The target is a helix-turn-helix domain-containing protein from Actinomycetes.

Target sequence: MTITSESTEPRRRLVLTVEEAADLLGVGRTTMYGLIQNGAVESVRIGRLRRVPADALTAFVTGLRNAEVA

Starting antibody Fv, numbered sequentially along each chain: VH: QVQLQQSGPELVRPGVSVKISCKGSGYTSTKDAMHWVKQSHAESLEWIGVINLNKGKSNYNQKFKDKATMTVDISSSTAYLELARLTSEDSAIYYCARFNKILQPFQYWGQGTLVTVSS VL: DIVMTQTPKFLLVSAGDKVTITCKASQSIYNLLTWYQQKPGQSPKLLIYYAKRRHTGVPDRFTGSGYGTDFTFTISTVQAEDLAVYFCQQHKKKWRTFGGGTKVEIK

Folding the sequences together gives this model.
């Protein structure tokens, strides 16, 4: 079976729920709220809803990698 | 509480080496790293490098690779910065610094060690 | 390398004035920017992390903002004890780089 060059990749989301962000990082909900509360993971509000911009996870992971000494 | 205490000021002649110490308390737990920063004057901060306090592996700013050697004595939790073949351009205050492992800004700074290379 | 361009280099202000300092990064650093205060004769002290989060014990008059390349640090009502040099620092890259500093003097 030949898969064409047309992508089946998931659509890019600009923002995530806190639970989706936690799942993508592989952490529990309590841990994710702690990271949001201390500012390590950026969040925004849309009305009353708290959302995590997709690139906030990239920034967080980038920072973690740069904290490691080879 | 994390505290970083550095060795005292050094007044030396050109061409010699100095070795600066930085001893911490409250960071003897796992996977800590120590950063070194040079301040040549009030408005000039330069990152020298980082050393792993548990394993002694290090990463250097390329600018300092031939000038500075970072080491650690794991048993005493003391980090060292050795500066070789000193010139007047090496006169500066040298800081050790450490970050909170999750937040990564330099939260803890030593008091600084003044190195003066006399002409 | 990520160049941090900090302006202004010097400010002479009166107590009660608003102080505004900017840092511009040569590439996006997301929110991975820190502000330090260095009072005369002292080591740098952490004020603001992740561009806008105040460190524990930092008074409300100190604020930060920005994302990407353009960042602003503000002292809303400067006090005599705020005489210091202020630095920004990026930590997107392992090779940390600092802004050139802003000396704030109070007349």
């Amino acid at each position: 079976m030949t898969i064409t060059s047309e992508s089946t990749e998931p659509r890019r989301r600009l923002v995530l729920t806190v639970e989706e962000a936690a799942d993508l990082l592989g952490v529990g909900r309590t841990t994710m709220y702690g990271l949001i509360q201390n500012g390590a993971v950026e969040s925004v509000r849309i009305g009353r809803l708290r959302r995590v911009p997709a690139d906030a996870l990239t920034a967080f992971v980038t920072g973690l990698r740069n904290a490691e000494v080879a | 509480q994390v505290q970083l205490q550095q060795s005292g000021p050094e007044l030396v002649r050109p061409g010699v080496s100095v070795k600066i110490s930085c001893k911490g308390s409250g960071y003897t737990s796992t996977k800590d790293a120590m950063h070194w920063v040079k301040q040549s004057h009030a408005e000039s901060l330069e990152w020298i490098g980082v050393i792993n306090l548990n394993k002694g592996k290090s990463n250097y700013n390329q600018k300092f690779k031939d000038k500075a050697t970072m080491t650690v004595d794991i048993s005493s939790s003391t980090a060292y910065l050795e500066l070789a073949r000193l010139t007047s351009e090496d006169s500066a205050i040298y800081y050790c610094a450490r970050f909170n492992k999750i937040l990564q800004p330099f939260q803890y700074w030593g008091q600084g060690t003044l190195v003066t290379v006399s002409s | 390398d990520i160049v941090m361009t900090q302006t202004p280099k010097f400010l002479l202000v009166s107590a009660g004035d608003k102080v505004t300092i900017t840092c511009k990064a040569s590439q996006s650093i997301y929110n991975l920017l820190t502000w330090y205060q260095q009072k005369p004769g002292q080591s740098p002290k952490l004020l603001i992390y992740y561009a806008k989060r105040r460190h524990t014990g930092v008074p409300d008059r100190f604020t930060g903002s920005g994302y990407g390349t353009d960042f602003t640090f503000t002292i809303s009502t400067v006090q005599a004890e705020d005489l210091a040099v202020y630095f920004c620092q990026q930590h997107k890259k392992k090779w940390r780089t600092f802004g050139g500093g802003t000396k704030v003097e109070i007349k």

All structures and changes in binding described here are computational predictions, and none is confirmed by measurement.

Trial 1 introduces light-chain p.Asn31His and p.Arg53Thr, and predicted affinity is higher. Asn31 only grazes the target, whereas His31 hydrogen-bonds to the backbone of target Gly39 and Ala40 and rests against Ala59. Arg53 lies against target Gly39; the shorter Thr53 bonds to the backbone of Asn38. Exposed loop backbone plausibly suits these compact polar groups, although light-chain Tyr49 and Tyr67 lose their bonds to target Asn38 and Asp55. This design becomes the running best.

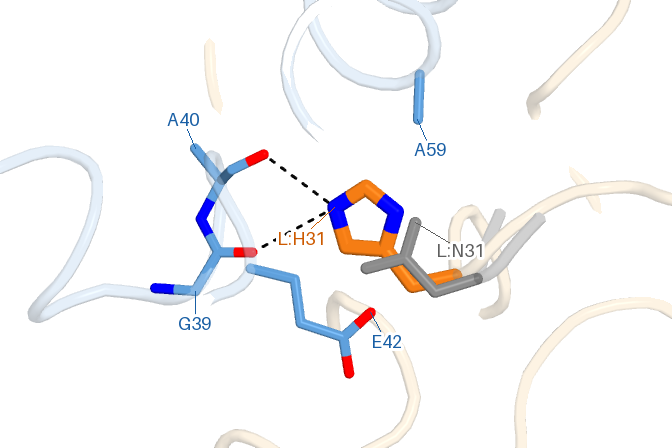
Light-chain p.Asn31His, with the old side chain gray, the new one orange, and target Gly39, Ala40, Glu42 and Ala59 blue. In every panel, a dashed line is a polar contact in that particular model; the discussion ignores those that don't recur across predictions.

Trial 2 combines heavy-chain p.Phe99Leu with light-chain p.Tyr50Ile, giving a much poorer predicted binder. In the running best, Phe99 covers target Ala67, and Tyr50 lies across Gly39 and Ala40. Such small residues may need broad rings to cover them, but the variant cannot be placed reliably, so its contacts are unknown. Both mutations are dropped.

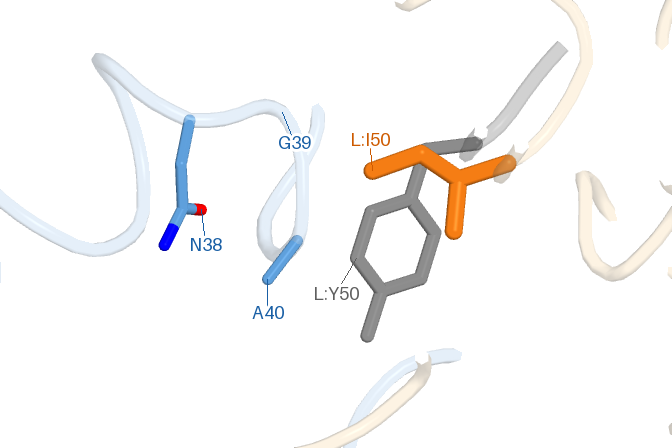
Light-chain p.Tyr50Ile with target Asn38, Gly39 and Ala40.

Trial 3 makes heavy-chain p.Asn52Asp and p.Pro105Ala, which together are predicted to stabilize the complex. Position 52 only skims target Val69 before and after, and position 105 never holds a steady contact. The gains lie elsewhere: heavy-chain Lys101 meets target Ala67, light-chain Tyr50 reaches Asn38, and light-chain Lys94 bonds to the Ala70 backbone. Removing proline might let CDR-H3 settle differently. Both mutations are kept.

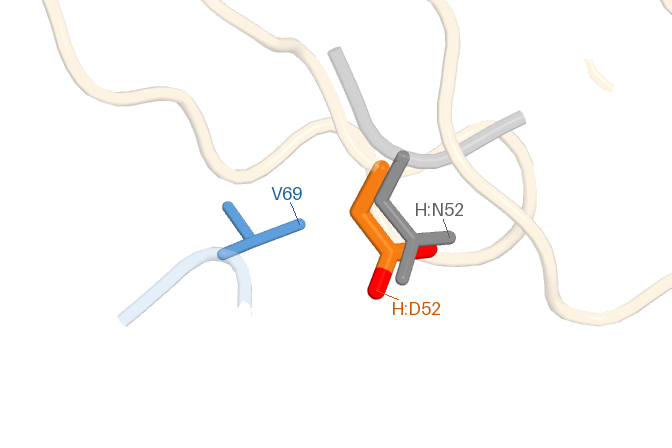
Heavy-chain p.Asn52Asp with target Val69.

Trial 4 tests light-chain p.His31Asn and p.Lys93Ser, and predicted affinity is essentially unchanged. Asn31 gives up histidine's contacts with target Glu42 and Ala59 but keeps both backbone bonds to Gly39 and Ala40, suggesting that hydrogen bonding matters more here than the ring. Position 93 stays at the fringe of target Asn66. The running best stands.

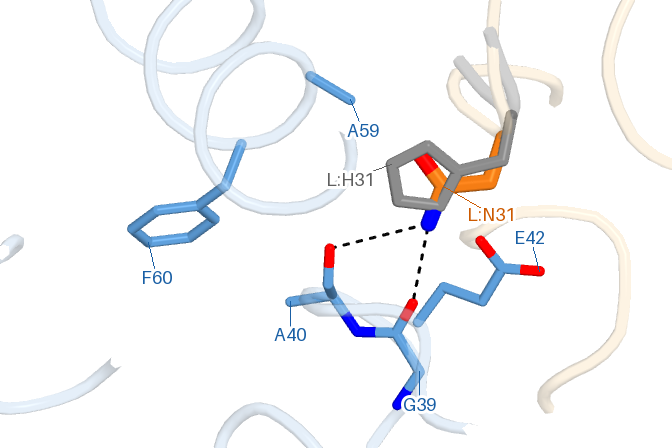
Light-chain p.His31Asn with target Gly39, Ala40, Glu42, Ala59 and Phe60.

Trial 5 brings together heavy-chain p.Ser58Val and p.Gln104Tyr with light-chain p.Thr53His. The predicted effect is strongly negative. Tyr104 adds a backbone bond to target Gly63 and contact with Ala67, but His53 trades threonine's Asn38 bond for contact with Gly39, and Val58 loses a faint touch on Val69. The salt bridge from heavy-chain Lys101 to target Glu68 also disappears. These losses may outweigh what tyrosine adds, and nothing is retained.

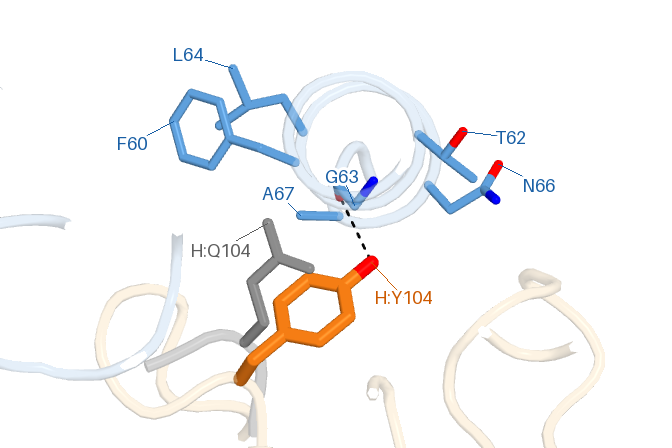
Heavy-chain p.Gln104Tyr with target Phe60, Thr62, Gly63, Leu64, Asn66 and Ala67.

Trial 6, light-chain p.Tyr30Ile with p.His91Leu, is predicted to destabilize the complex greatly. Tyr30 spans target Ala59 and Thr62 on one helix face, while isoleucine reaches only Ala59. Position 91 remains marginal to target Asn66. Nearby, light-chain His31 loses its bond to target Ala40 and light-chain Leu32 leaves Gly63, hinting that CDR-L1 sits less snugly. The pair is discarded.

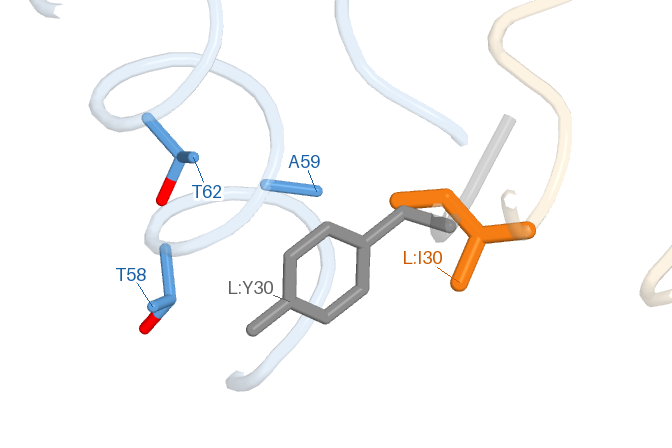
Light-chain p.Tyr30Ile with target Thr58, Ala59 and Thr62.

Trial 7 introduces light-chain p.Leu32Asp, p.Lys93Met and p.Lys94Thr, and predicted affinity is far lower. No dependable bound arrangement emerges. Leu32 ordinarily covers target Gly63, where a buried carboxylate would probably be costly. Lys94 stretches from target Asn66 to the Ala70 backbone, likely beyond threonine's reach, while Lys93 has little contact to lose. The running best is unchanged.

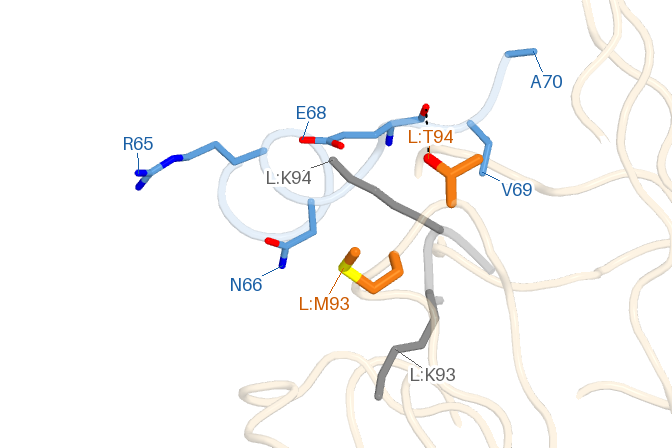
Light-chain p.Lys94Thr and p.Lys93Met with target Arg65, Asn66, Glu68, Val69 and Ala70.

Trial 8 pairs heavy-chain p.Lys57Asp with p.Ile102Glu and yields a better predicted binder. Old and new side chains alike are peripheral, with position 57 near target Val69 and position 102 near Asn38. Heavy-chain Gln104 gains a bond to the target Gly63 backbone, while light-chain Tyr50 leaves Asn38. Added negative charge may help, but the direct contacts do not explain the result. Both mutations carry forward.

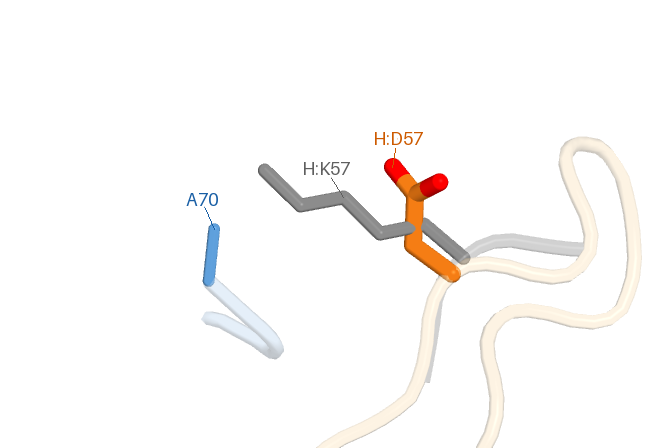
Heavy-chain p.Lys57Asp with target Ala70.

Trial 9 makes heavy-chain p.Asp52Ile and p.Phe99Leu, with a large negative predicted effect. Ile52 contacts target Val69, as Asp52 now does, but Leu99 scarcely reaches Ala67. Heavy-chain Lys101 loses both target Ala67 and its Glu68 salt bridge, and heavy-chain Gln104 loses its Gly63 bond. The phenylalanine ring may support CDR-H3, which would also fit trial 2, though neither trial isolates it. Neither mutation stays.

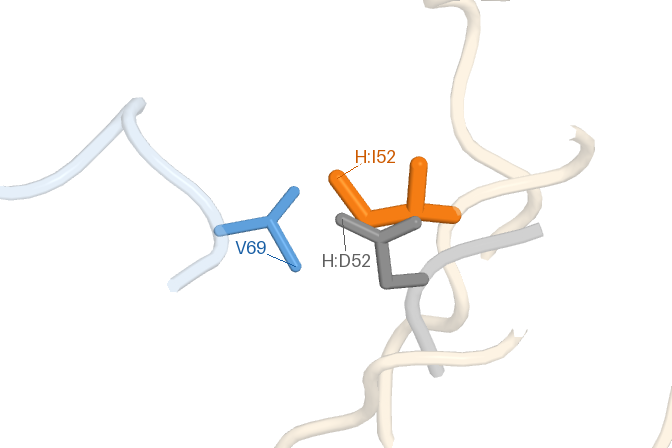
Heavy-chain p.Asp52Ile with target Val69.

Trial 10 tries light-chain p.His91Ser and p.Arg96Glu, and the predicted effect is neutral. Arg96 bonds to the backbone of target Asn66; Glu96 bonds to that residue's side chain, and the backbone at position 91 now joins in. Light-chain Lys93 and Lys94 also gain Asn66 bonds, but light-chain Lys92 loses its own, and contacts with target Thr62 fall away. The exchanges appear to cancel, and the running best remains.

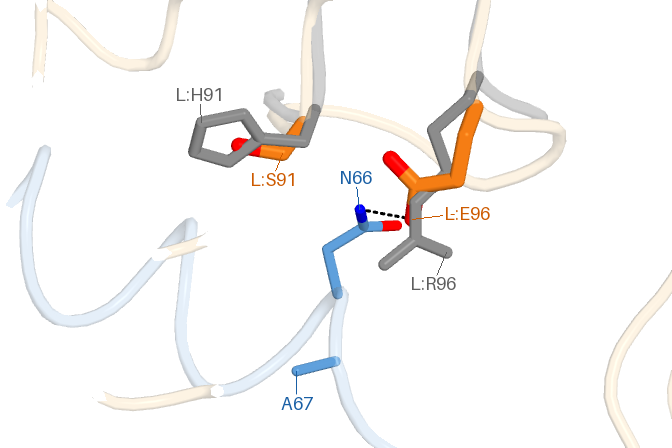
Light-chain p.Arg96Glu and p.His91Ser with target Asn66 and Ala67.

Trial 11 combines light-chain p.Tyr50Arg and p.Arg96Pro. Predicted affinity is much lower, and the model finds no convincing fit. Arginine replaces the flat ring over target Gly39 and Ala40 with a flexible, charged chain. Proline, unlike arginine or glutamate, offers no side-chain hydrogen bond to target Asn66 and may distort CDR-L3. Either could be responsible, and both are set aside.

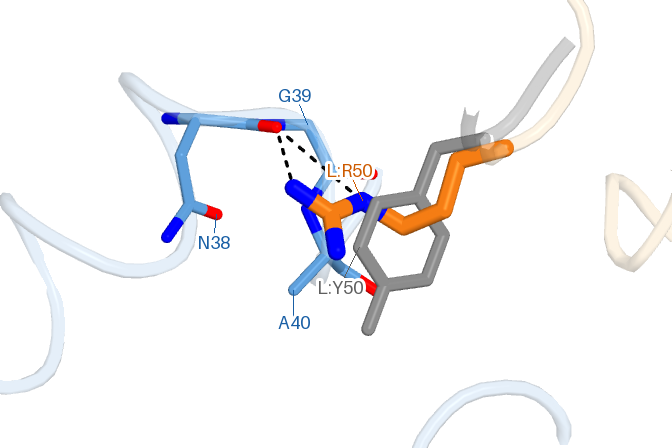
Light-chain p.Tyr50Arg with target Asn38, Gly39 and Ala40.

Trial 12, heavy-chain p.Gln104Lys with light-chain p.Thr53Asn, is predicted to destabilize the complex severely. The original residues bond to the backbone of target Gly63 and Asn38, respectively. Lysine would press a charge against the helix, and asparagine may misplace its polar group, but the variant's position is too uncertain to tell. The pair is not adopted.

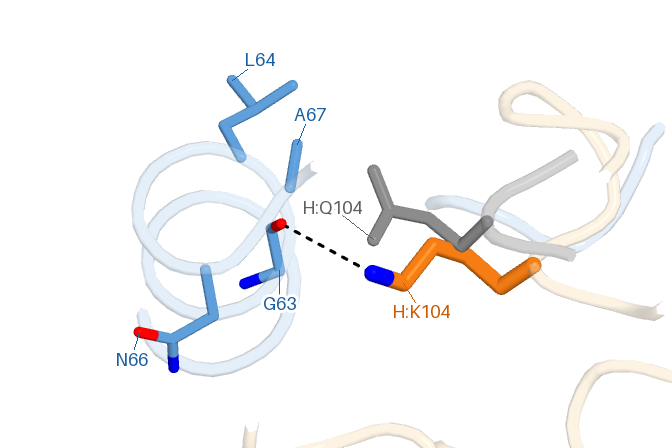
Heavy-chain p.Gln104Lys with target Gly63, Leu64, Asn66 and Ala67.

Trial 13 tests light-chain p.Tyr30Leu and p.Thr53Asn, producing a far poorer predicted binder. Leu30 keeps target Ala59 but misses Thr62. Asn53 loses the Asn38 bond and merely brushes Gly39, and light-chain His31 loses its Gly39 bond. Light-chain Tyr49 and Tyr67 recover their starting bonds to target Asn38 and Asp55, apparently without compensating. The running best holds.

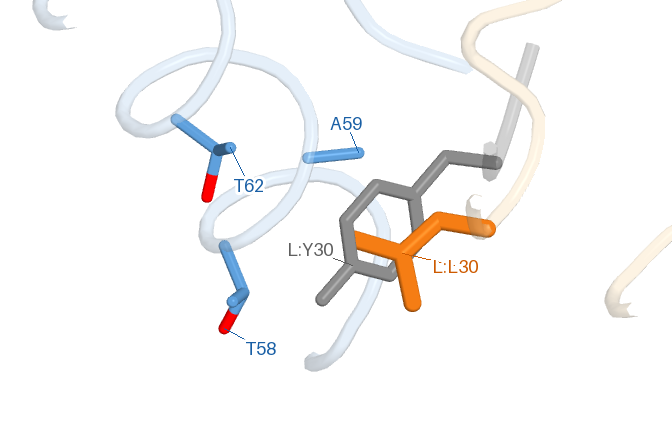
Light-chain p.Tyr30Leu with target Thr58, Ala59 and Thr62.

Trial 14 joins heavy-chain p.Ala33Val to light-chain p.Tyr30Leu, and the predicted effect is sharply negative. Val33 makes firmer contact with target Val69 than alanine does, although heavy-chain Asp52 loses its contact there. Leu30 again misses target Thr62. That recurring loss, alongside different partner mutations, suggests that tyrosine's reach matters. Both mutations are dropped.

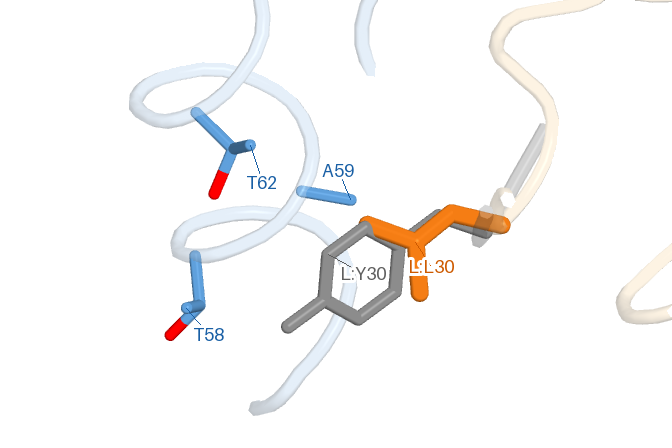
Light-chain p.Tyr30Leu with target Thr58, Ala59 and Thr62.

Trial 15 introduces light-chain p.His91Asn, p.Lys93Thr and p.Trp95Gln, and predicted affinity is higher. Positions 91 and 93 stay on the edge of target Asn66, and neither residue at 95 makes a lasting contact. Smaller polar side chains might suit the shape of CDR-L3, but the contacts offer no explanation. All three are kept.

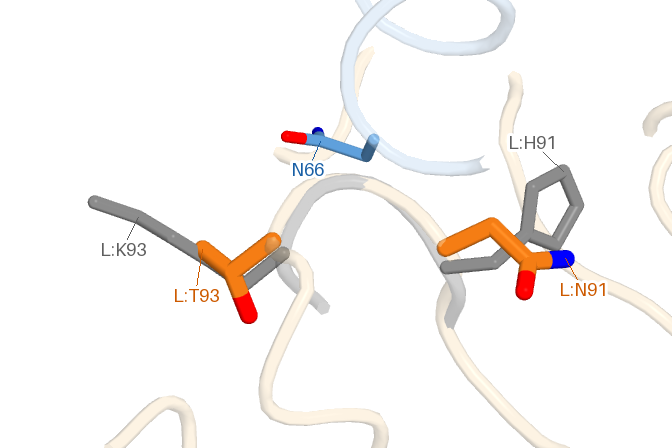
Light-chain p.His91Asn and p.Lys93Thr with target Asn66.

This design is the overall best and a far better predicted binder than the start. It carries heavy-chain p.Asn52Asp, p.Lys57Asp, p.Ile102Glu and p.Pro105Ala, and light-chain p.Asn31His, p.Arg53Thr, p.His91Asn, p.Lys93Thr and p.Trp95Gln.

Final sequence: VH: QVQLQQSGPELVRPGVSVKISCKGSGYTSTKDAMHWVKQSHAESLEWIGVIDLNKGDSNYNQKFKDKATMTVDISSSTAYLELARLTSEDSAIYYCARFNKELQAFQYWGQGTLVTVSS VL: DIVMTQTPKFLLVSAGDKVTITCKASQSIYHLLTWYQQKPGQSPKLLIYYAKTRHTGVPDRFTGSGYGTDFTFTISTVQAEDLAVYFCQQNKTKQRTFGGGTKVEIK

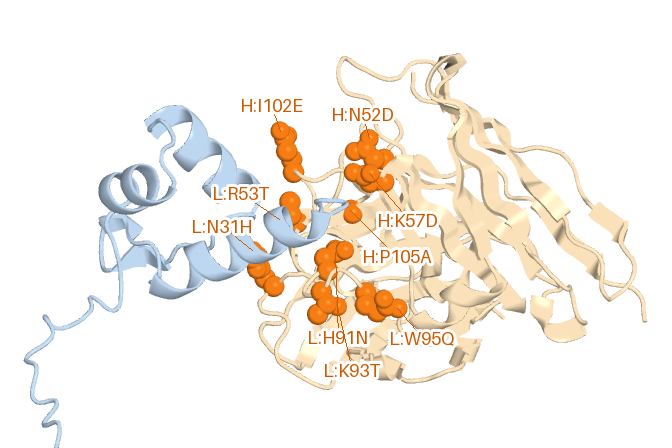
The whole final complex, with the target pale blue, the binder pale orange and side chains that differ from the start as orange spheres.

The predictions favor a binder that covers this target's small residues and hydrogen-bonds to its backbone, though no mutation was tested alone. At the target's Asn38–Ala40 loop, that means light-chain Thr53, histidine or asparagine at light-chain 31, and the ring of light-chain Tyr50. Along the helix from Ala59 to Ala67, they favor aromatic light-chain Tyr30 and heavy-chain Phe99, nonpolar light-chain Leu32, and heavy-chain Gln104 bonding to Gly63. Target Asn66 takes polar partners, including arginine or glutamate at light-chain 96. At the target's tail, heavy-chain Lys101 pairs with Glu68, light-chain Lys94 reaches the backbone, and heavy-chain Val50 and Asp52 flank Val69.

Acidic or small polar residues at the rim accompany several predicted gains. The predictions disfavor swapping the contact rings for aliphatic or charged side chains, placing charge against target Gly63, putting proline at light-chain 96, and giving up the light-chain Thr53 bond or the Glu68 salt bridge.